# Design review: a helical minibinder for a bacterial Lrp/AsnC family regulator

The starting design is a 65-residue, three-helix minibinder set against a bacterial transcriptional regulator of the Lrp/AsnC family. All structures and binding effects described here are computed, not measured.

Target sequence: MTGIESMVLTTLRDGRLPCAFAFRLAREHNWSAAQVGAEADRLGVRISRCQLGLFGYDCFRQKGLVQQLADIPGDVAISLRAAAVDETIACAALWRIAEEHGLPRIAIACAAETMGLLVSPCQLGCF

Starting design: NRFDKFLELLYQKFDIKDEISFELAEEAIDKVLVENEEESEEELEKLIEKRFKSYEKFMKKLLGI

Co-folded model of the target and the binder:
Amino acid sequence: MTGIESMVLTTLRDGRLPCAFAFRLAREHNWSAAQVGAEADRLGVRISRCQLGLFGYDCFRQKGLVQQLADIPGDVAISLRAAAVDETIACAALWRIAEEHGLPRIAIACAAETMGLLVSPCQLGCF
Amino acid sequence: NRFDKFLELLYQKFDIKDEISFELAEEAIDKVLVENEEESEEELEKLIEKRFKSYEKFMKKLLGI
């Protein structure tokens, strides 16, 4: 029997479930991202390799892969400010903005970091 | 699986050595596969390489490298 528990446990990399793999499982099995995240949490499986670069990289717990940018494209900055509420912006909103601009998600996360925006919530429920 | 095959292809062809480039490769593959469900493997490889190159070029420009 192939269920959500089995799929999570067979998809681990280095004992963790990469964020991208969690979303692929959700898509392939018609599960929500929240369901996959909740199952990982129930199993004690940590999420790794956040697709925004915010967490899950063993080297730097307090720093992900995001970096300060010298310049932020003006149209990206406008989109980020429009989606932010009280200096906070959802992971899903960053994904939508990346899609709208044809840019990689981590690039949009770097822009948000540079603008001092806090990312919350995580689509998998990590924060 | 097919995703891991494409990832290994990019890894070798572009000598990917850093976590940002790895994440760009994963995103490029994922996006192309979702957008092009009926394409041949050869065509998918071309689309994936093109998108990855575009992502890397943009990211380098943003980071000033």

The binder's second helix supplies the charged part of the interface. Its E19 and E23 form salt bridges with target R49, D30 with target R24 and R27, and K31 with target E99. Binder E27 lies against target P104 and R105, pairing with the arginine's charge and hydrogen bonding to its backbone.

The third helix is more hydrophobic: binder Y55, F58, M59, L62 and L63 cover a surface running from target L103, P104 and A107 to Q67, L69 and P73. From the first helix, binder F3 rests on target R24.

## Trial 1: E26->P, K31->Q and Y55->A

With E26->P, K31->Q and Y55->A, the binder is predicted to bind about as strongly as the start, which remains the working design. In helix 2, proline settles on target A20, which glutamate only grazes, and Q31 gives up the salt bridge to target E99. In helix 3, alanine hardly reaches target P104, where the tyrosine rests. Helix 1 gains contacts with target F21 and R24, which may offset these losses.

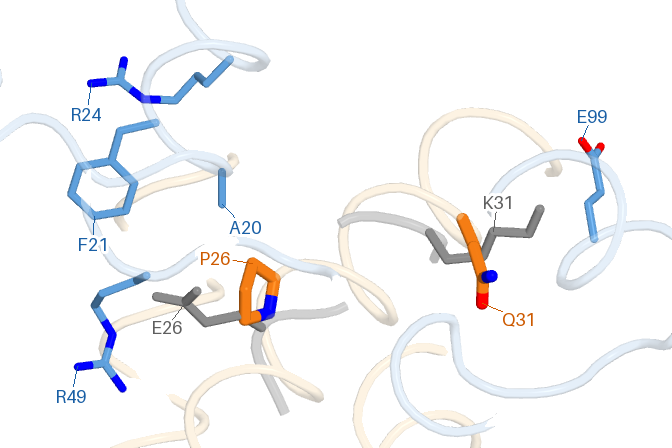
E26->P and K31->Q near target A20, R49 and E99, with old side chains in gray, new ones in orange and target residues in blue. Here and below, any dashes link polar atoms that lie close in one sampled model; only those that persist from model to model count as bonds in the text.

## Trial 2: E27->R

In the E27->R variant, predicted recognition of the target is far poorer, and the edit is dropped. The glutamate, midway along helix 2, engages both the side chain and the backbone of target R105. The variant cannot be placed reliably, so its contacts are unknown. A likely explanation is that arginine removes a hydrogen bond acceptor and brings a positive charge up against another.

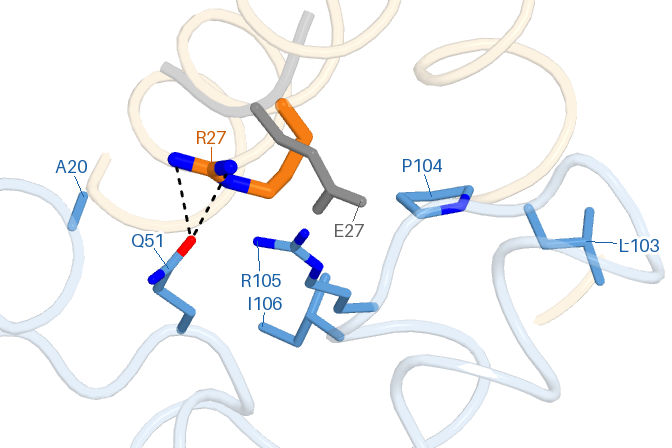
E27->R beside target P104, R105 and I106.

## Trial 3: E19->D, L24->F and L63->F

Carrying E19->D, L24->F and L63->F, the binder is expected to interact far more weakly than the working design, which stands. Beforehand, binder E19 reaches target R49 and L65, L24 sits on target P104, and L63 on target Q67. No dependable bound arrangement emerges afterwards. The shorter acid may lose reach, or the rings may crowd sites that fit leucine, but the effects cannot be separated.

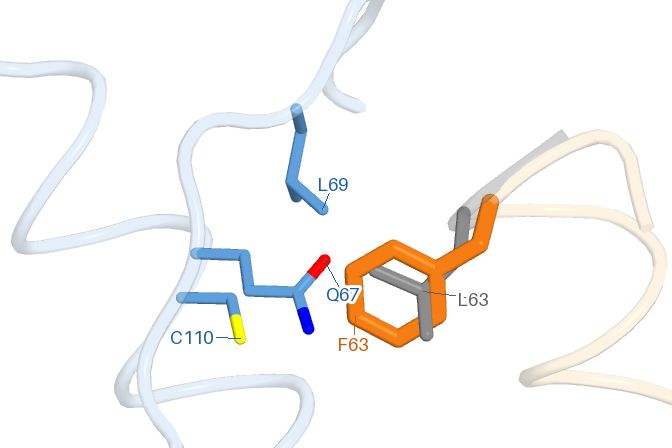
L63->F near target Q67, L69 and C110.

## Trial 4: E19->R

Of the working design and the E19->R variant, the better predicted binder is the variant, which becomes the working design. Position 19, early in helix 2, loses its salt bridge to target R49, keeps its contact with target L65 and adds target F60. Binder E23 also gains packing on target I106. The long aliphatic stem of arginine may cover this hydrophobic patch well enough to outweigh the lost charge pair.

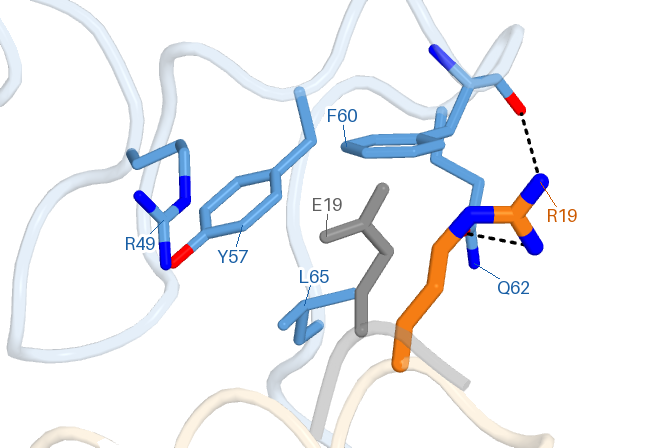
E19->R among target R49, Y57, F60 and L65.

## Trial 5: F3->K

The computed effect of F3->K on binding is about neutral, and the edit is not kept. The helix 1 phenylalanine leans on target R24, whereas lysine finds no lasting partner. Binder D30 also loses its salt bridges to target R24 and R27, while I20 gains contact with target L65. This edge of the interface appears fairly forgiving.

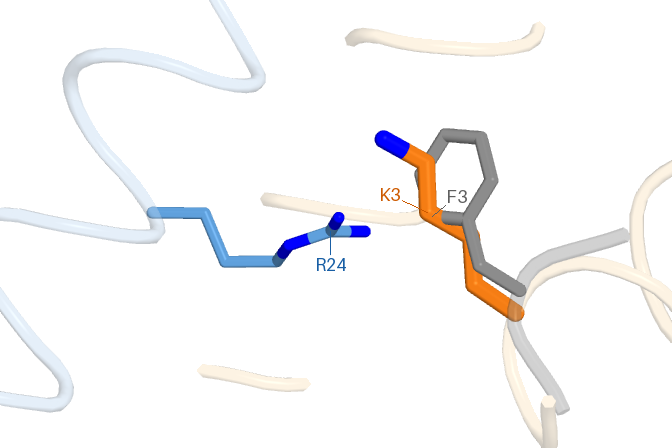
F3->K next to target R24.

## Trial 6: R19->N and M59->A

If the binder takes R19->N and M59->A, it is predicted to bind far less strongly, so neither is kept. Asparagine hydrogen bonds to target Q62 and touches Y57 and L65, but lets go of F60. In helix 3, alanine loses the methionine's packing on target P104 and A107. Both edits reduce nonpolar coverage, which the new hydrogen bond apparently cannot replace, though either could account for most of the loss.

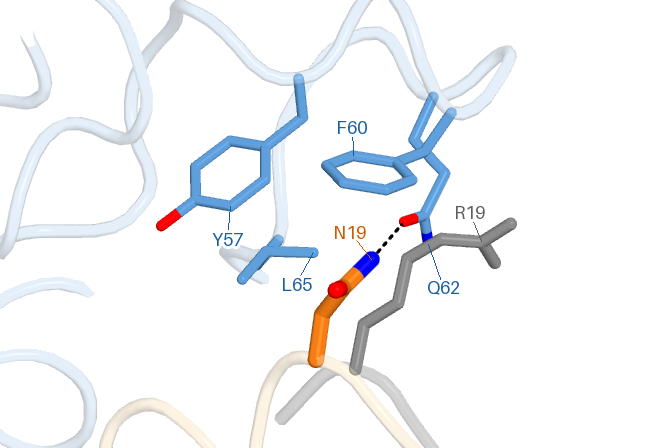
R19->N with target Y57, F60, Q62 and L65.

## Trial 7: E26->Q, E27->L and L62->V

In the variant with E26->Q, E27->L and L62->V, modelled recognition is far poorer, and the working design is unchanged. Binder Q26 still touches target R49, but without the salt bridge that E26 makes in the working design. Binder L27 leaves target P104 and R105 and only brushes the region around Q51. In helix 3, valine falls away from target L69, P73 and A107. The whole binder shifts, plausibly because both helices lose their footing together.

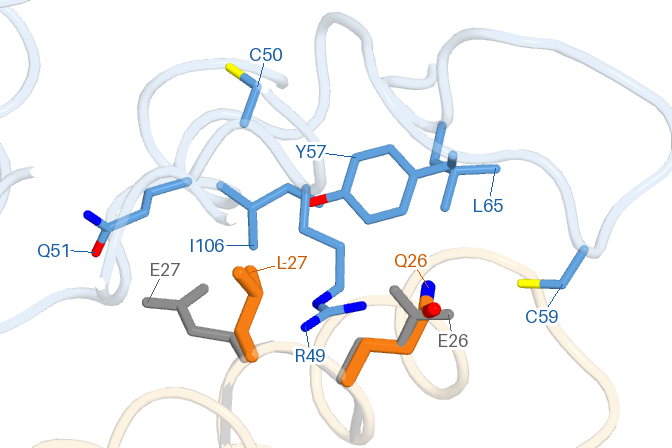
E27->L and E26->Q near target R49, Q51 and Y57, with the old binder laid onto the new pose.

## Trial 8: R19->K, F22->Q and K31->S

Carrying R19->K, F22->Q and K31->S, the binder roughly matches the working design in predicted strength, and these helix 2 edits are not adopted. Lysine retains target L65 but not F60, glutamine loses a glancing contact with target R49, and serine drops the bridge to target E99. Binder Y55 picks up target L103. The F60 contact therefore seems optional, and the K31 bridge again looks dispensable.

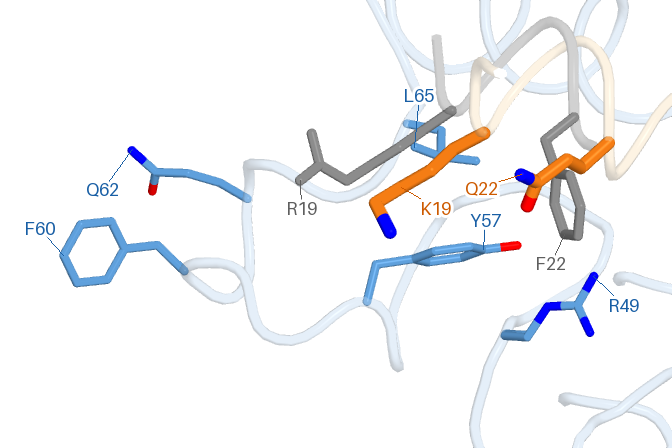
R19->K and F22->Q near target R49, F60 and L65.

## Trial 9: E27->W and F58->G

Between the working design and the variant with E27->W and F58->G, the working design is by far the better predicted binder, and it stays. Tryptophan still lies on target P104 and R105, but makes neither the salt bridge nor the backbone hydrogen bond. Glycine removes the ring that covers target L103 and A107 and may also loosen helix 3. Packing alone may be insufficient at position 27, although the glycine confounds that reading.

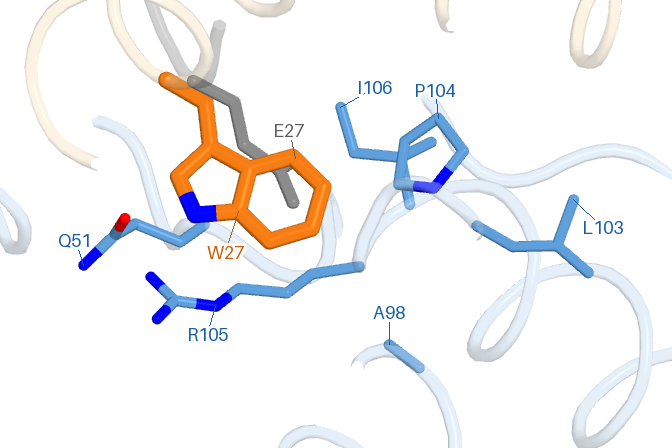
E27->W against target P104 and R105.

## Trial 10: E23->R and D30->A

Together, E23->R and D30->A are computed to be unfavorable for binding and are discarded. Binder R23 keeps target I106 and reaches Q51, but loses Y57 and the salt bridge to R49. Further along helix 2, alanine cannot pair with target R24 or R27, and binder E27 also loses its bridge to target R105. New backbone hydrogen bonds from binder L62 to target A70 and D71 do not make up the difference. Removing both acids probably suits this arginine-rich surface poorly.

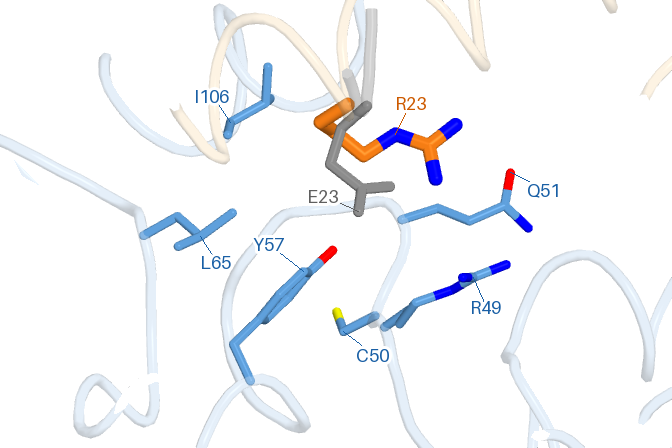
E23->R among target R49, Q51, Y57 and I106.

## Trial 11: I16->V and R19->E

With I16->V and R19->E, the binder is expected to bind less strongly, so the working design keeps I16 and R19. Loop position 16 has no persistent target contact in either form. Glutamate at 19 recovers the bridge to target R49 and touches Y57 and L65, but loses F60, while binder E23 slips off target I106. This largely reverses trial 4, pointing to position 19 as the likelier cause.

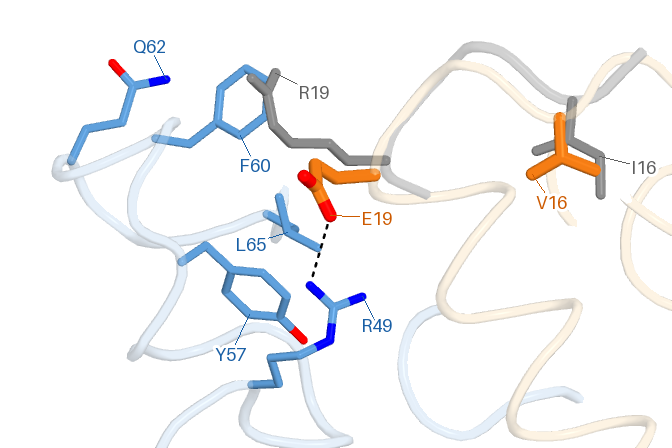
R19->E and I16->V with target R49, Y57, F60 and L65.

## Trial 12: F3->M, E35->D and F58->I

In the variant with F3->M, E35->D and F58->I, predicted recognition is essentially intact, and the working design stays as it is. Methionine only skims target F21 and R24. Aspartate withdraws a negative charge from beside target E99, and isoleucine contacts target P104 in place of L103 and A107. Elsewhere, binder D4 gains a bridge to target R13 while E23 loses its bridge to target R49. The gains and losses may simply cancel.

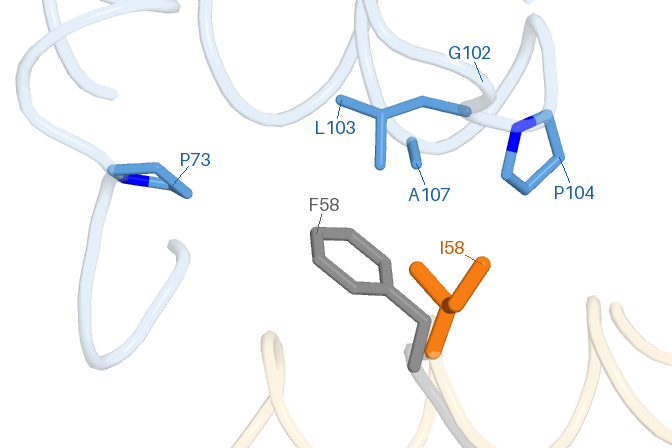
F58->I near target L103, P104 and A107.

## Trial 13: V34->R and F58->Y

Carrying V34->R and F58->Y, the binder forms a stronger predicted interaction, and both edits join R19 in the working design. Tyrosine preserves the ring's packing on target L103 and A107. Late in helix 2, arginine rests on target R27 as valine does, despite the like charges of target R27 and R105. Binder I20 and Y55 gain contacts with target L65 and L103 respectively, while D30 loses its bridge to target R24. These contacts do not clearly explain the gain, and neither edit can be credited alone.

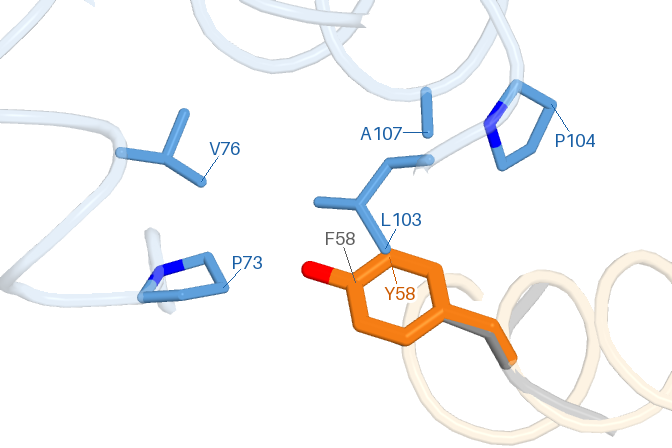
F58->Y beside target P73, L103 and A107.

## Trial 14: R19->L, E23->M and E27->Y

Against the variant with R19->L, E23->M and E27->Y, the working design is the better modelled binder and is retained. Leucine keeps target F60 and L65, exchanging Y57 for Q62. Methionine covers target Y57, L65 and I106 but forfeits the bridge to R49. Tyrosine stays on target P104 and R105 without the glutamate's polar bonds. Since packing largely survives, lost polar contacts are the likelier cost.

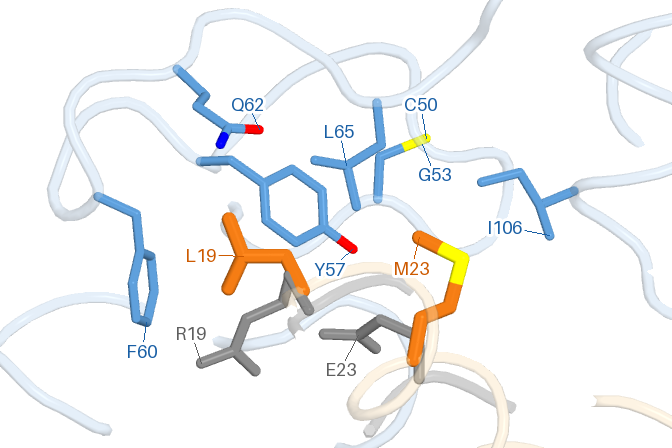
E23->M and R19->L among target Y57, F60, L65 and I106.

## Trial 15: E23->K and E27->A

The predicted effect of E23->K with E27->A is strongly unfavorable, and both are dropped. Lysine trades the salt bridge to target R49 for hydrogen bonds to target Y57 and the backbone of R49 and C50. Alanine scarcely reaches target P104 and loses R105, which binder D30 now engages. Helix 3 also sheds packing on target P104 and A107. The result fits a central role for binder E27, though the lysine may contribute.

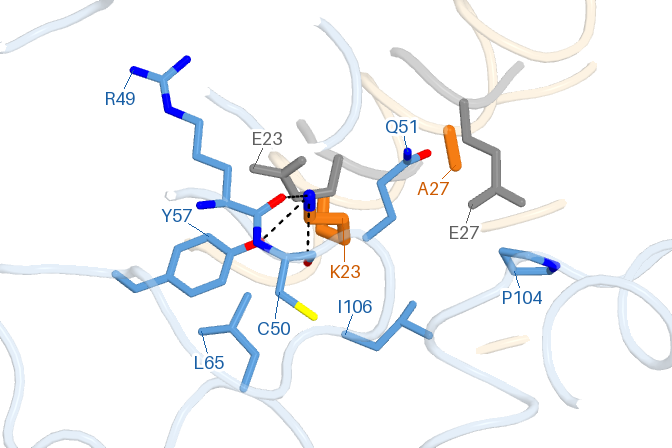
E23->K and E27->A near target R49, C50, Y57 and P104.

## Trial 16: I20->F

If the binder takes I20->F, it is predicted to bind less strongly, so isoleucine stays. This helix 2 side chain moves from target L65 to I106, and binder E23 takes up contact with L65. Because the edit comes alone, the loss belongs to it. The rigid ring may fit this spot less well than a compact, branched side chain.

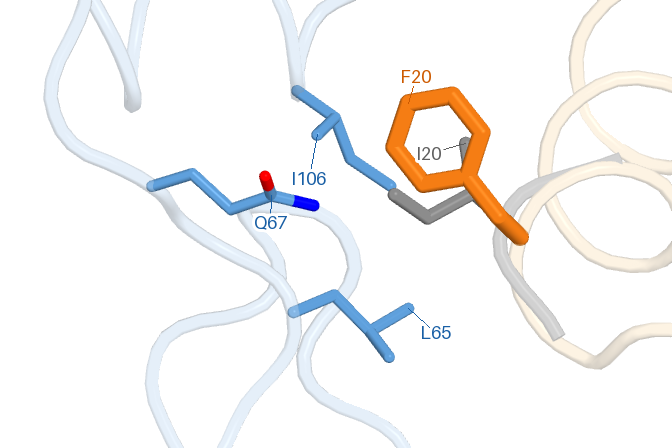
I20->F with target L65, Q67 and I106.

## Trial 17: N1->S, R19->E and E23->I

In the variant with N1->S, R19->E and E23->I, predicted recognition is better, and it becomes the working design. The terminal serine just grazes target R24, where asparagine has no regular contact. Binder I23 keeps target Y57 and I106 and replaces the salt bridge to R49 with packing. Binder E19 keeps target Y57 and L65, loses F60, and sits near the like charge of target D58, whereas R19 sits near that of target R49. Helix 1 gains contacts with target F21 and R13.

R19->E is also part of the unfavorable trial 11, so context seems to matter. One possibility is that neighboring acids at 19 and 23 suit this partly hydrophobic patch poorly, and that replacing either can help. No variant isolates E23->I.

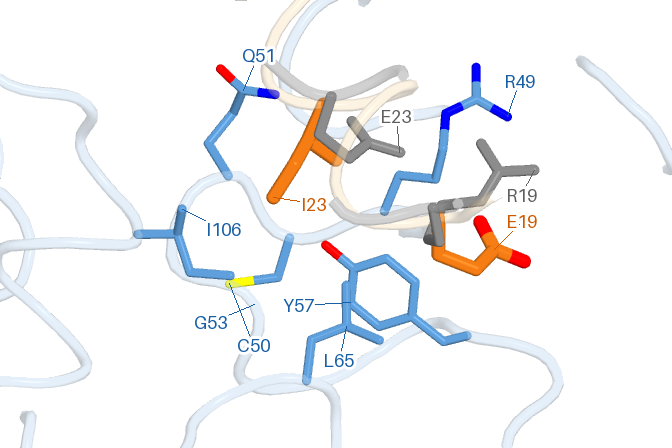
E23->I and R19->E among target R49, Y57, L65 and I106.

## Trial 18: F3->W, I20->E and L62->R

Carrying F3->W, I20->E and L62->R, the binder has a far weaker computed interaction, and the edits are rejected. Tryptophan adds target A20 to the existing F21 and R24 contacts. Glutamate only brushes target L65 and I106, against which isoleucine packs. Arginine leaves target L69 and A107 for P73 and a salt bridge with D71. Binder D4 loses its bridge to target R13, and E26 its hydrogen bond to target Q51. Placing charges at hydrophobic contacts is the probable cost.

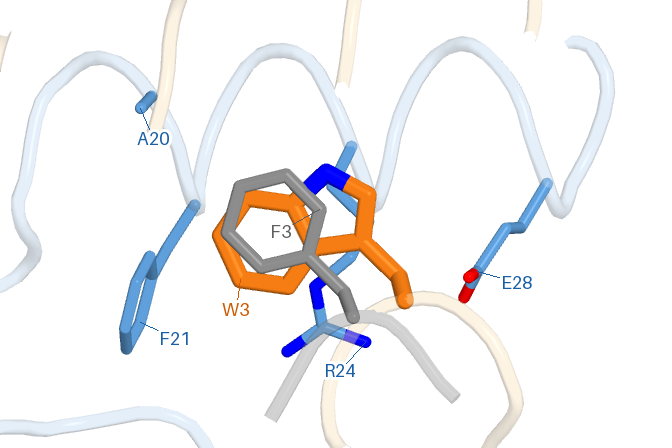
F3->W near target A20, F21 and R24.

## Trial 19: F22->K

Of the working design and the F22->K variant, neither is clearly the better predicted binder, and F22 is retained. This helix 2 phenylalanine only glances off target R49, and lysine makes no sustained contact. As in trial 8, the position appears peripheral.

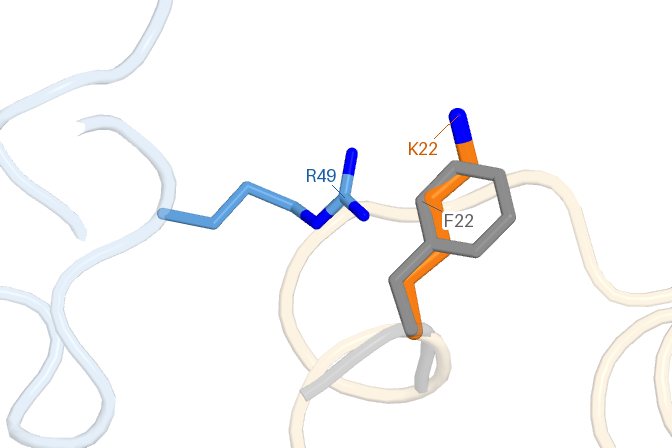
F22->K beside target R49.

## The final design: N1->S, E23->I, V34->R and F58->Y

The best design overall comes from trial 17. It is predicted to bind far better than the start, with a confidently modelled interface. Position 19 ends as the glutamate it begins with.

Final sequence: SRFDKFLELLYQKFDIKDEISFILAEEAIDKVLRENEEESEEELEKLIEKRFKSYEKYMKKLLGI

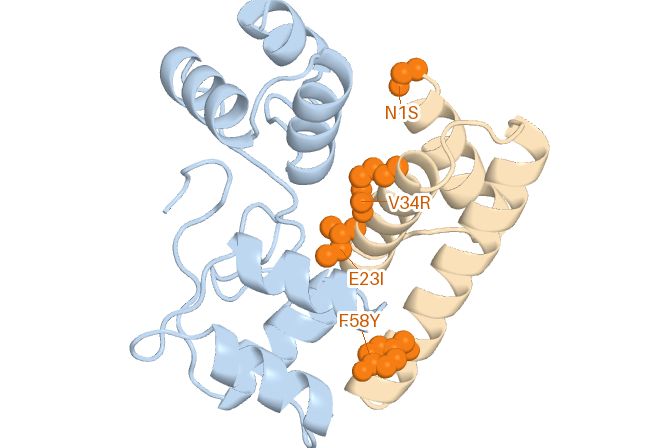
The final complex, with the target in pale blue, the binder in pale orange and the side chains that differ from the start as orange spheres.

## What this target wants from a binder

The predictions most consistently favor glutamate at binder position 27, where it packs against target P104 and engages both the charge and the backbone of R105. Every variant that replaces it fares worse, although only arginine is tested alone. Around it, binder E26 pairs with target R49, D30 with target R27 and R105, and R34 with target E99.

They also favor nonpolar coverage on either side of that anchor. Isoleucines at binder positions 20 and 23 cover target Y57, L65 and I106. On helix 3, an aromatic ring at 58, methionine at 59 and leucine at 62 cover target L69, L103, P104, I106 and A107. Position 19 appears to depend on its surroundings: arginine is preferred to glutamate beside binder E23, while glutamate is accommodated beside I23. Binder positions 3, 22, 31 and 35 tolerate the substitutions seen in the neutral trials.

The predictions argue against replacing E27, putting phenylalanine at 20, and making combined edits that sharply shrink 58 or 59, shorten 62, or put charges at 20 and 62. A new hydrogen bond or salt bridge elsewhere should not be expected to repay the loss of these central contacts.